The starting design was a nanobody of 119 residues, and it had no settled way of sitting on its target, an HPr family phosphocarrier protein from Caldalkalibacillus. All structures and effects on binding described here were a computer model's informed guesses, and none was measured.

Target sequence: MEVVTEIYPVKKLNYQQLIQLSSIANRFASYIVIKKETFEVNAKSILALSVLPTIEGKYEIIAFGKDAKEAVDTLEYFLSNTTNQSAM

Starting nanobody: QVQLAETGGGLVQPGGARTLSCAASESVDDFIVMGWYRQAPGKPRELVAEIFIGDFINYGDSLKGRFTISRDNAANTVNLQMNNLAPEDTALYYCNAGRIRSGRKESYWGQGTQVTVSS

Predicted starting complex, target first:
């Protein structure tokens, strides 16, 4: 099963946040890709995530598997909260 | 519809410990994330701790490893263990739960429970 969502982060993730992102993605059985322009990176690989030049603008989260919906929803929620932490 | 009820607040001496509990009117497994925020007078609300489906945990920056969040499925609660409390921990503590339904982000808040650390 394939699930896709679009996100629009407003600031760059630092290294710790990339570790957290990959850690969350690894909790799911689905294969998960983060896509930006011509970049497609495995969300479960911190090394792959580190090649993304920026997270500003439109990104897609694409998951394939039995838990794809949960994976996409969780990653979307995490990215929304992380990029908005100063609002607290 | 969704109701979150915080318990465990009150007055505590410096160096003391306290456990806050958040009971949800629906299964705690129905939410992508549940967690605790706090707000001291004159300060913005800040993240204390949150636990995601799959048990990934995110802690706020200012806690120095003194707080632990856990999910208790048998009790249907999310709990915050607070140790070595100091006056700067005095705040109104809120439970929060989030999920996505029909493509919309839903966020629910409790009424808050006051924790006061005597100076």
């Amino acid at each position: 099963m394939e699930v896709v969502t679009e996100i629009y982060p407003v600031k760059k993730l630092n290294y710790q946040q990339l570790i957290q992102l990959s850690s969350i993605a690894n909790r799911f059985a689905s294969y998960i890709v983060i896509k930006k322009e011509t970049f497609e990176v495995n969300a479960k690989s911190i090394l792959a995530l580190s090649v993304l030049p920026t997270i500003e603008g439109k990104y897609e989260i694409i998951a394939f598997g039995k838990d794809a919906k949960e994976a996409v929803d969780t990653l979307e929620y995490f990215l929304s909260n992380t990029t908005n932490q100063s609002a607290m | 519809q969704v109701q979150l009820a915080e318990t465990g607040g009150g007055l505590v001496q410096p160096g003391g410990a306290r456990t806050l509990s958040c009971a949800a009117s629906e299964s705690v497994d129905d939410f992508i994330v549940m967690g605790w925020y706090r707000q001291a007078p004159g300060k913005p609300r800040e993240l204390v701790a949150e636990i995601f489906i799959g048990d990934f945990i995110n802690y706020g920056d200012s806690l120095k490893g003194r707080f632990t969040i856990s999910r208790d499925n048998a009790a249907n609660t999310v709990n915050l263990q607070m140790n070595n409390l100091a006056p700067e921990d005095t705040a109104l503590y809120y439970c929060n739960a989030g999920r996505i339904r029909s493509g919309r982000k839903e966020s629910y808040w409790g009424q808050g429970t006051q924790v006061t650390v005597s100076s």

Residues were numbered sequentially along each chain, without an antibody numbering scheme. Every substitution was made in the binder, on the running best, which at first was the starting design.

Step 1 changed N to L at position 58, in CDR2, where no contacts could be assigned to the old residue. The modelled interface deteriorated. The variant also lacked a reliable placement, so there were no contacts to explain why trading an amide for a hydrophobic side chain did harm. The starting design was retained.

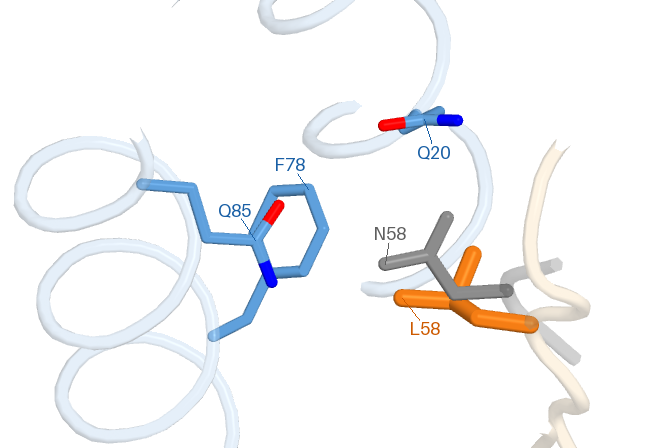
N to L at position 58 near target Q20, F78 and Q85, with the old side chain gray, the new one orange and target residues blue, as in all close-ups. The close-ups each come from a single predicted structure, whose polar contacts are dashed; a bond that most other predictions lack is treated as absent in the text.

Step 2 made two substitutions in CDR2, F to W at position 52 and F to V at position 56. Neither phenylalanine had identifiable partners. The modelled interface improved, and this design became the running best. The nanobody now settled against the target's helices, with W52 lying on target I24, Y77, F78 and N81, and V56 on target Q20 and I24. A broad indole ring beside a compact valine plausibly suited this largely hydrophobic patch, although their separate contributions could not be told apart.

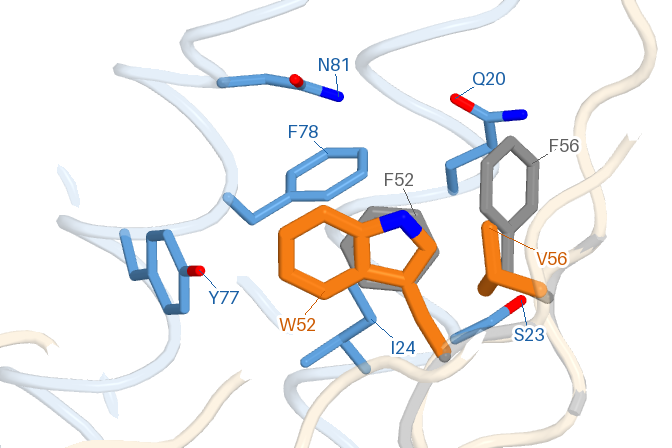
F to W at position 52 and F to V at position 56 near target I24, Y77 and F78, with the old binder laid onto the new pose.

Step 3 combined I to W at position 32 in CDR1, I to Y at position 53 in CDR2, and K to W at position 105 in CDR3. I32 had rested on target T74 and Y77, and I53 on target I24, F28 and T74. K105 had lain against target Y77 and hydrogen-bonded to target S80. The modelled interface deteriorated sharply, and no dependable pose remained. The added aromatic bulk may have crowded the contact surface, but no single substitution could be blamed.

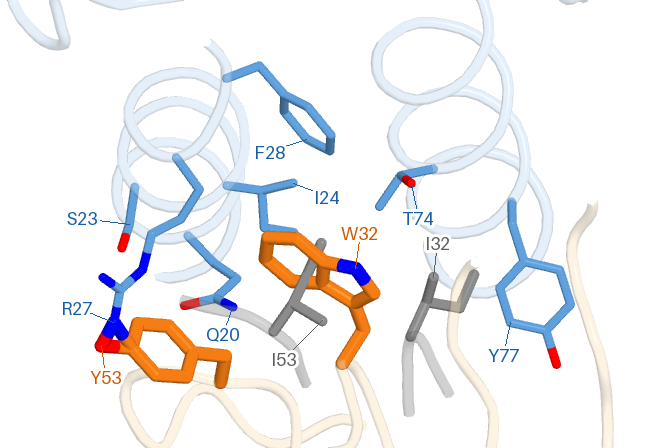
I to W at position 32 and I to Y at position 53 near target I24, F28, T74 and Y77.

In step 4, G went to Y at position 54, a CDR2 site that had only grazed target S23 and R27. This made the modelled interface deteriorate, and the substitution was dropped. The binder's placement became uncertain. Glycine takes little room and permits backbone angles that other residues resist, and either property may have mattered here.

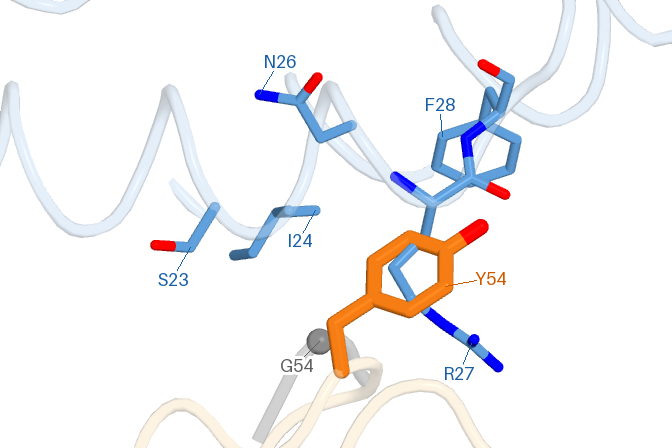
G to Y at position 54 near target S23 and R27, with the variant laid onto the earlier design's pose.

Step 5 replaced I with F at position 100, in CDR3, where the isoleucine had leaned on target D73 and Y77. The modelled interface deteriorated, leaving the running best unchanged. With no trustworthy pose, the cause was unclear. Perhaps the rigid ring could not be accommodated with the neighbouring binder residues as they then stood.

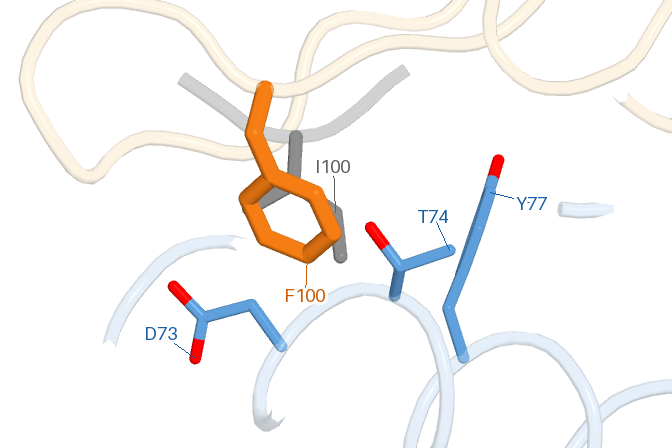
I to F at position 100 near target D73, T74 and Y77.

Step 6 paired I to V at position 32 with G to D at position 54. The isoleucine had contacted target T74 and Y77, while the glycine had brushed target S23 and R27. A large deterioration of the modelled interface followed, and the pose was lost. Aspartate might have been expected to pair with target R27, but no such benefit appeared. Losing glycine was again a possible cause, though the shorter side chain at position 32 could also have contributed.

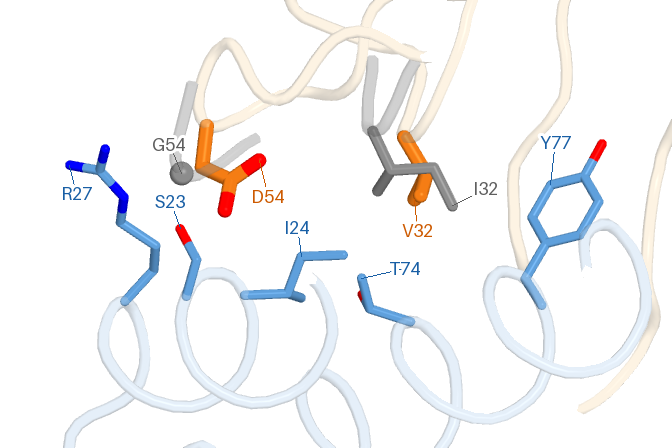
I to V at position 32 and G to D at position 54 near target S23, R27, T74 and Y77.

For step 7, the substitutions were I to Q at position 32 and N to D at position 58. I32 had sat against target T74 and Y77, and N58 had formed a hydrogen bond with target Q20. The modelled interface deteriorated greatly, and the variant could not be placed with confidence. Glutamine brought a polar group to a packing site, while aspartate added charge and removed a hydrogen-bond donor. Either could have been costly.

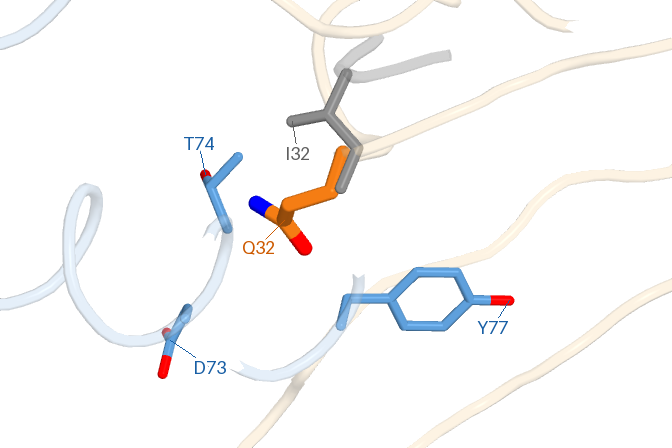
I to Q at position 32 near target D73, T74 and Y77.

Step 8 took I to R at position 32 and I to N at position 100. Both isoleucines had touched target Y77, the first also meeting target T74 and the second target D73. The modelled interface deteriorated severely, with no clear pose surviving. Although target E70 and D73 offered negative charge nearby, this stretch of helix seemed to need nonpolar cover more than an arginine and an amide. The running best was still the design from step 2.

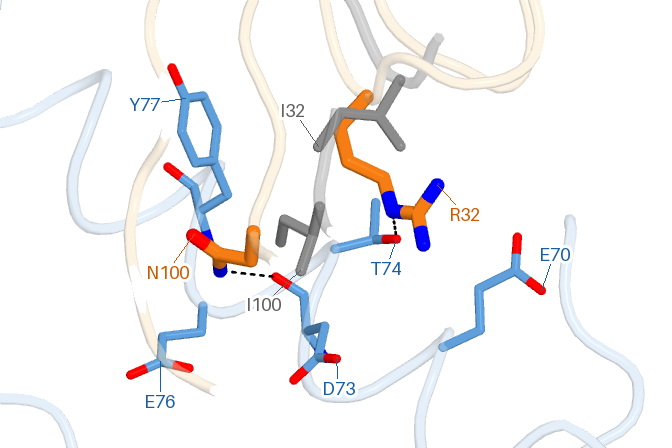
I to R at position 32 and I to N at position 100 near target E70, D73, T74 and Y77.

Step 9 brought together I to V at position 32, N to L at position 58 and I to F at position 100. Beforehand, I32 had contacted target T74 and Y77, N58 had hydrogen-bonded to target Q20, and I100 had contacted target D73 and Y77. The modelled interface improved greatly, and all three were carried forward.

The pose shifted. V32 kept target T74, L58 reached target F78 and T82, and F100 spread across target D73, T74 and Y77. Binder W52 gained target T74, and binder I53 exchanged that contact for target R27. Binder V33 lost its packing on target Y77, and binder K105 its bond to target S80. Each substitution had appeared earlier in a losing design, so their value evidently depended on context. One possibility was that the smaller valine made room for the phenylalanine, while leucine suited the shifted pose.

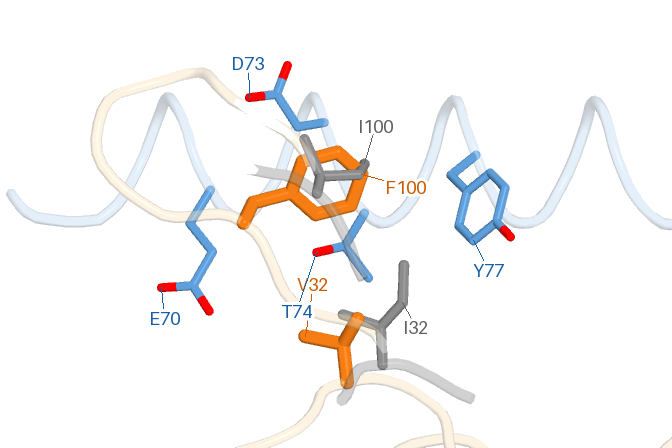
I to V at position 32 and I to F at position 100 near target D73, T74 and Y77.

Step 10 changed V to F at position 33, in CDR1, and W to V at position 52. V33 had only skimmed target Y77, whereas W52 had covered target I24, T74, Y77, F78 and N81. The modelled interface deteriorated, and the pair was discarded. F33 did pack against target Y77, and binder E50 gained packing and a hydrogen bond there. However, V52 reached only target I24, and binder L58 lost target T82. The gains probably could not replace the broad surface of the indole.

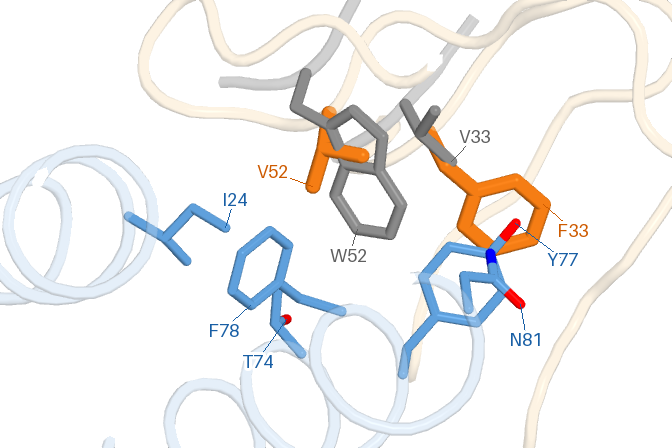
V to F at position 33 and W to V at position 52 near target I24, Y77 and F78.

Step 11 was a single substitution, G to S at position 54, where the glycine lay in glancing contact with target S23 and R27. The modelled interface deteriorated steeply, and the binder no longer had a definite placement. Tyrosine, aspartate and now even the small serine had all appeared here in losing designs. This suggested that the loop needed glycine's backbone freedom, or had almost no room for a side chain.

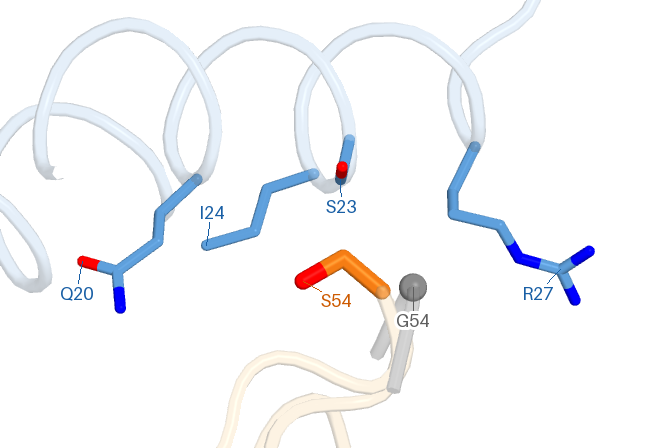
G to S at position 54 near target S23 and R27, with the variant laid onto the earlier design's pose.

In step 12, CDR3 received F to Y at position 100 and G to R at position 103. F100 had covered target D73, T74 and Y77, and G103 had just reached target K69 and D73. The result was a large deterioration of the modelled interface, without a credible pose. Burying a hydroxyl may have been unfavorable, or arginine may have disturbed the loop, and the step could not distinguish these explanations.

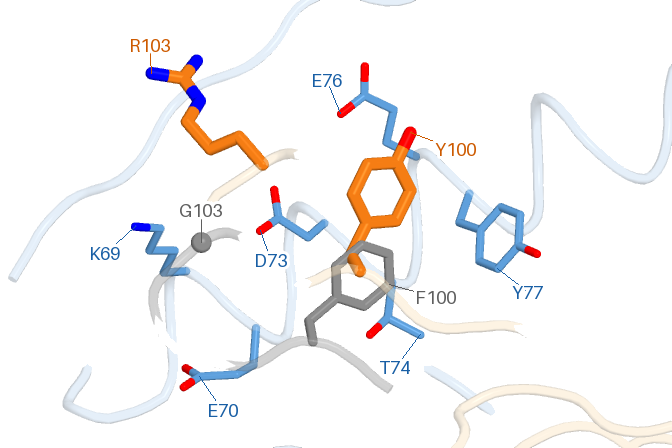
F to Y at position 100 and G to R at position 103 near target K69, D73, T74 and Y77.

Step 13 made W to F at position 52, V to F at position 56 and F to V at position 100. W52 had spanned the patch around target I24, Y77 and F78, V56 had met target Q20, I24 and F78, and F100 had lain on target D73, T74 and Y77. The modelled interface deteriorated drastically, and the pose dissolved. Every replacement was hydrophobic, which suggested that size and shape at each site mattered as well as nonpolar character.

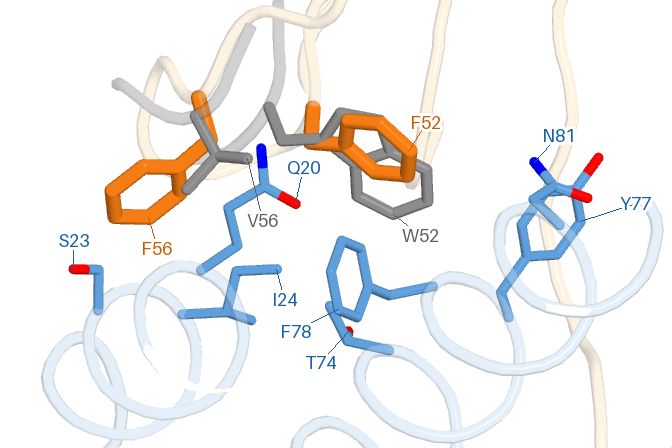
W to F at position 52 and V to F at position 56 near target Q20, I24, Y77 and F78.

Step 14 changed S to D at position 102, a CDR3 residue with no persistent target contact. The modelled interface was essentially unchanged, and the running best kept its serine. Aspartate found no steady partner either, probably because this part of the loop lay away from the target.

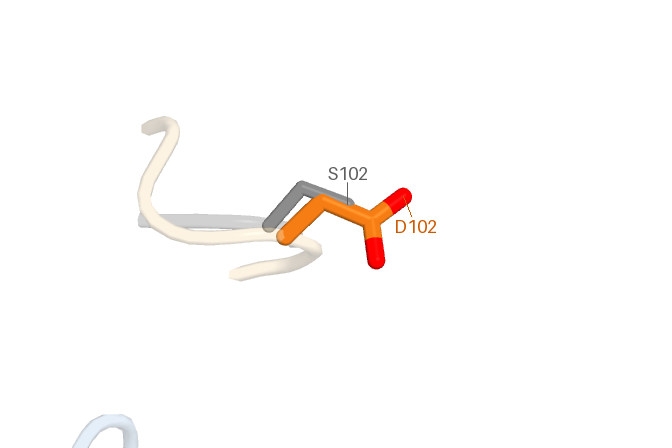
S to D at position 102, with no target residue close enough to be drawn.

Step 15 substituted V for G at position 98, also in CDR3, where the glycine had made no lasting contact. The modelled interface improved, giving a new running best. V98 packed against target Y77, and binder V33 regained its contact with that ring, although binder L58 lost target F78. The valine probably filled an empty space beside the tyrosine. Glycines therefore had to be judged individually, since position 54 had responded so differently.

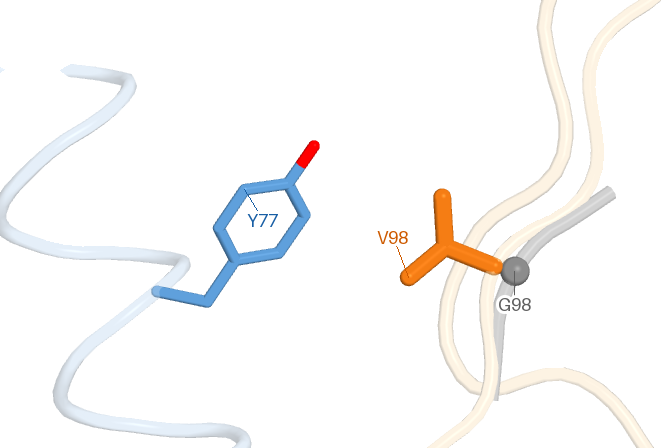
G to V at position 98 beside target Y77.

Step 16 turned F to S at position 100, replacing the ring that lay across target D73, T74 and Y77. The modelled interface deteriorated heavily, so phenylalanine stayed. S100 made only faint contact with target E70, D73 and T74, and binder V33 lost its packing on target Y77. This lone substitution was good evidence that, in the shifted pose, the ring supplied cover that a small polar residue could not.

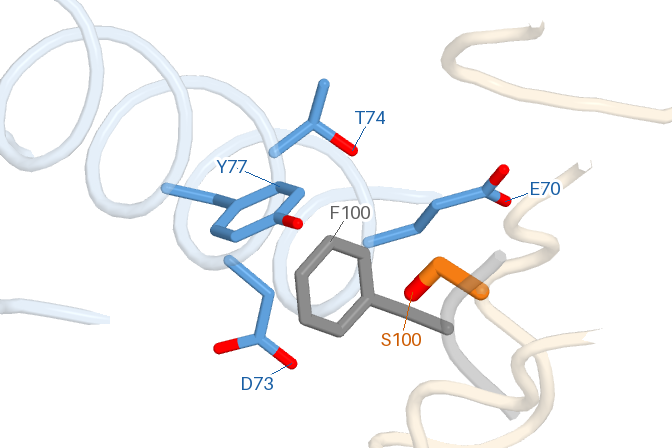
F to S at position 100 near target E70, D73, T74 and Y77.

Step 17 tried S to D at position 102 on the current running best, where the serine still had no regular partner. Again the modelled interface held about level, and the substitution was not kept. D102 made no steady contact. Binder W52 picked up target N81, but this brought no evident overall gain.

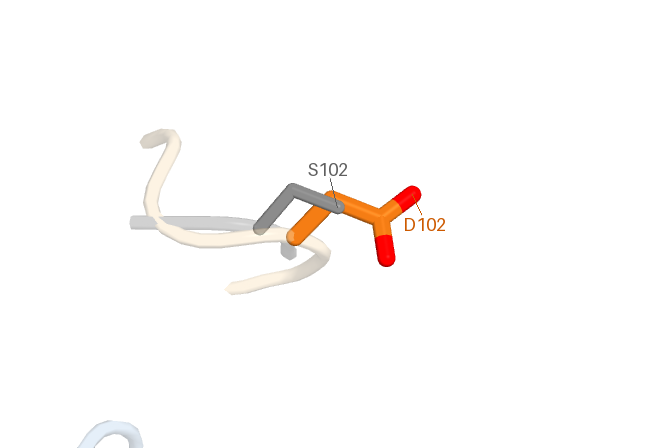
S to D at position 102, with no target residue within drawing range.

Step 18 combined V to L at position 56 with K to S at position 105. V56 had nestled against target Q20, I24 and F78, while K105 had made only marginal contact with target Y77. The modelled interface deteriorated by a wide margin, and no reliable pose was found. Leucine may have been too long for the site, consistent with the poor showing of designs carrying phenylalanine there, but the loss of lysine could not be excluded as the cause.

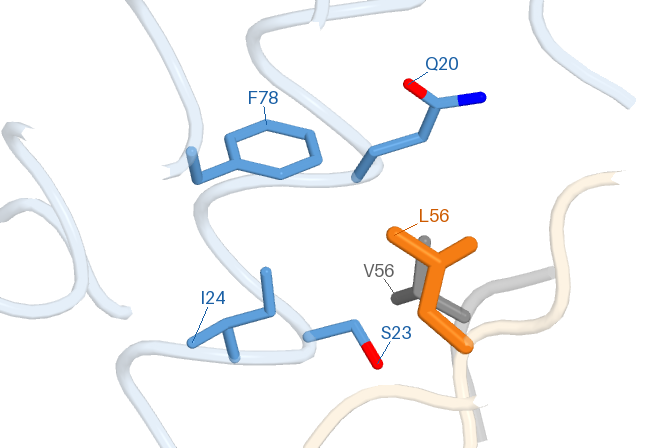
V to L at position 56 near target Q20, I24 and F78.

The best design overall was the one from step 15, which carried V32, W52, V56, L58, V98 and F100. Its modelled interface was confidently placed and greatly improved over the start.

Final nanobody: QVQLAETGGGLVQPGGARTLSCAASESVDDFVVMGWYRQAPGKPRELVAEIWIGDVILYGDSLKGRFTISRDNAANTVNLQMNNLAPEDTALYYCNAVRFRSGRKESYWGQGTQVTVSS

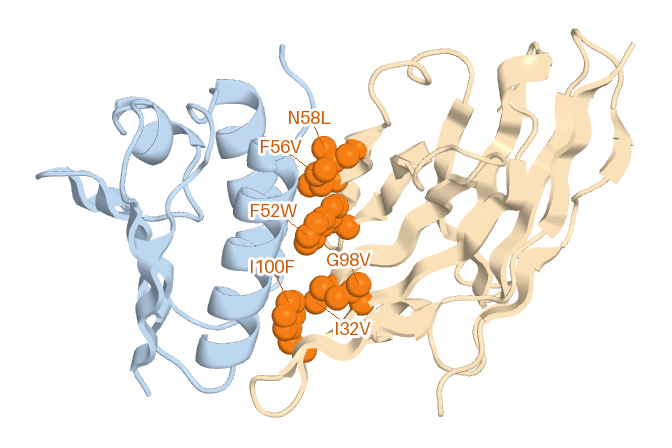
The whole final complex, with the target pale blue, the binder pale orange and side chains that differ from the start shown as orange spheres.

For this target, the predictions favored close nonpolar packing on the helical surface around I24, T74, Y77 and F78. In the binder's CDR2, they favored a broad tryptophan at position 52 across that surface, I53 against target I24, R27 and F28, a compact valine at position 56 against target Q20, I24 and F78, and L58 against target T82. In CDR1 and CDR3, they favored V32 on target T74, V33 and V98 on target Y77, and the F100 ring along target D73, T74 and Y77. Hydrogen bonds from binder E50 to target N81 and from framework D61 to target S86 completed the modelled interface, though neither binder residue was varied.

The predictions argued against replacing binder G54 or putting a small polar residue at position 100. With less certainty, since those substitutions came in groups, they also disfavored shrinking W52, enlarging V56, and placing bulky or polar residues at position 32. Aspartate at position 102 offered nothing. Above all, they favored side chains that fitted together: V32, L58 and F100 improved the modelled interface as a set, although each had been part of a losing design before.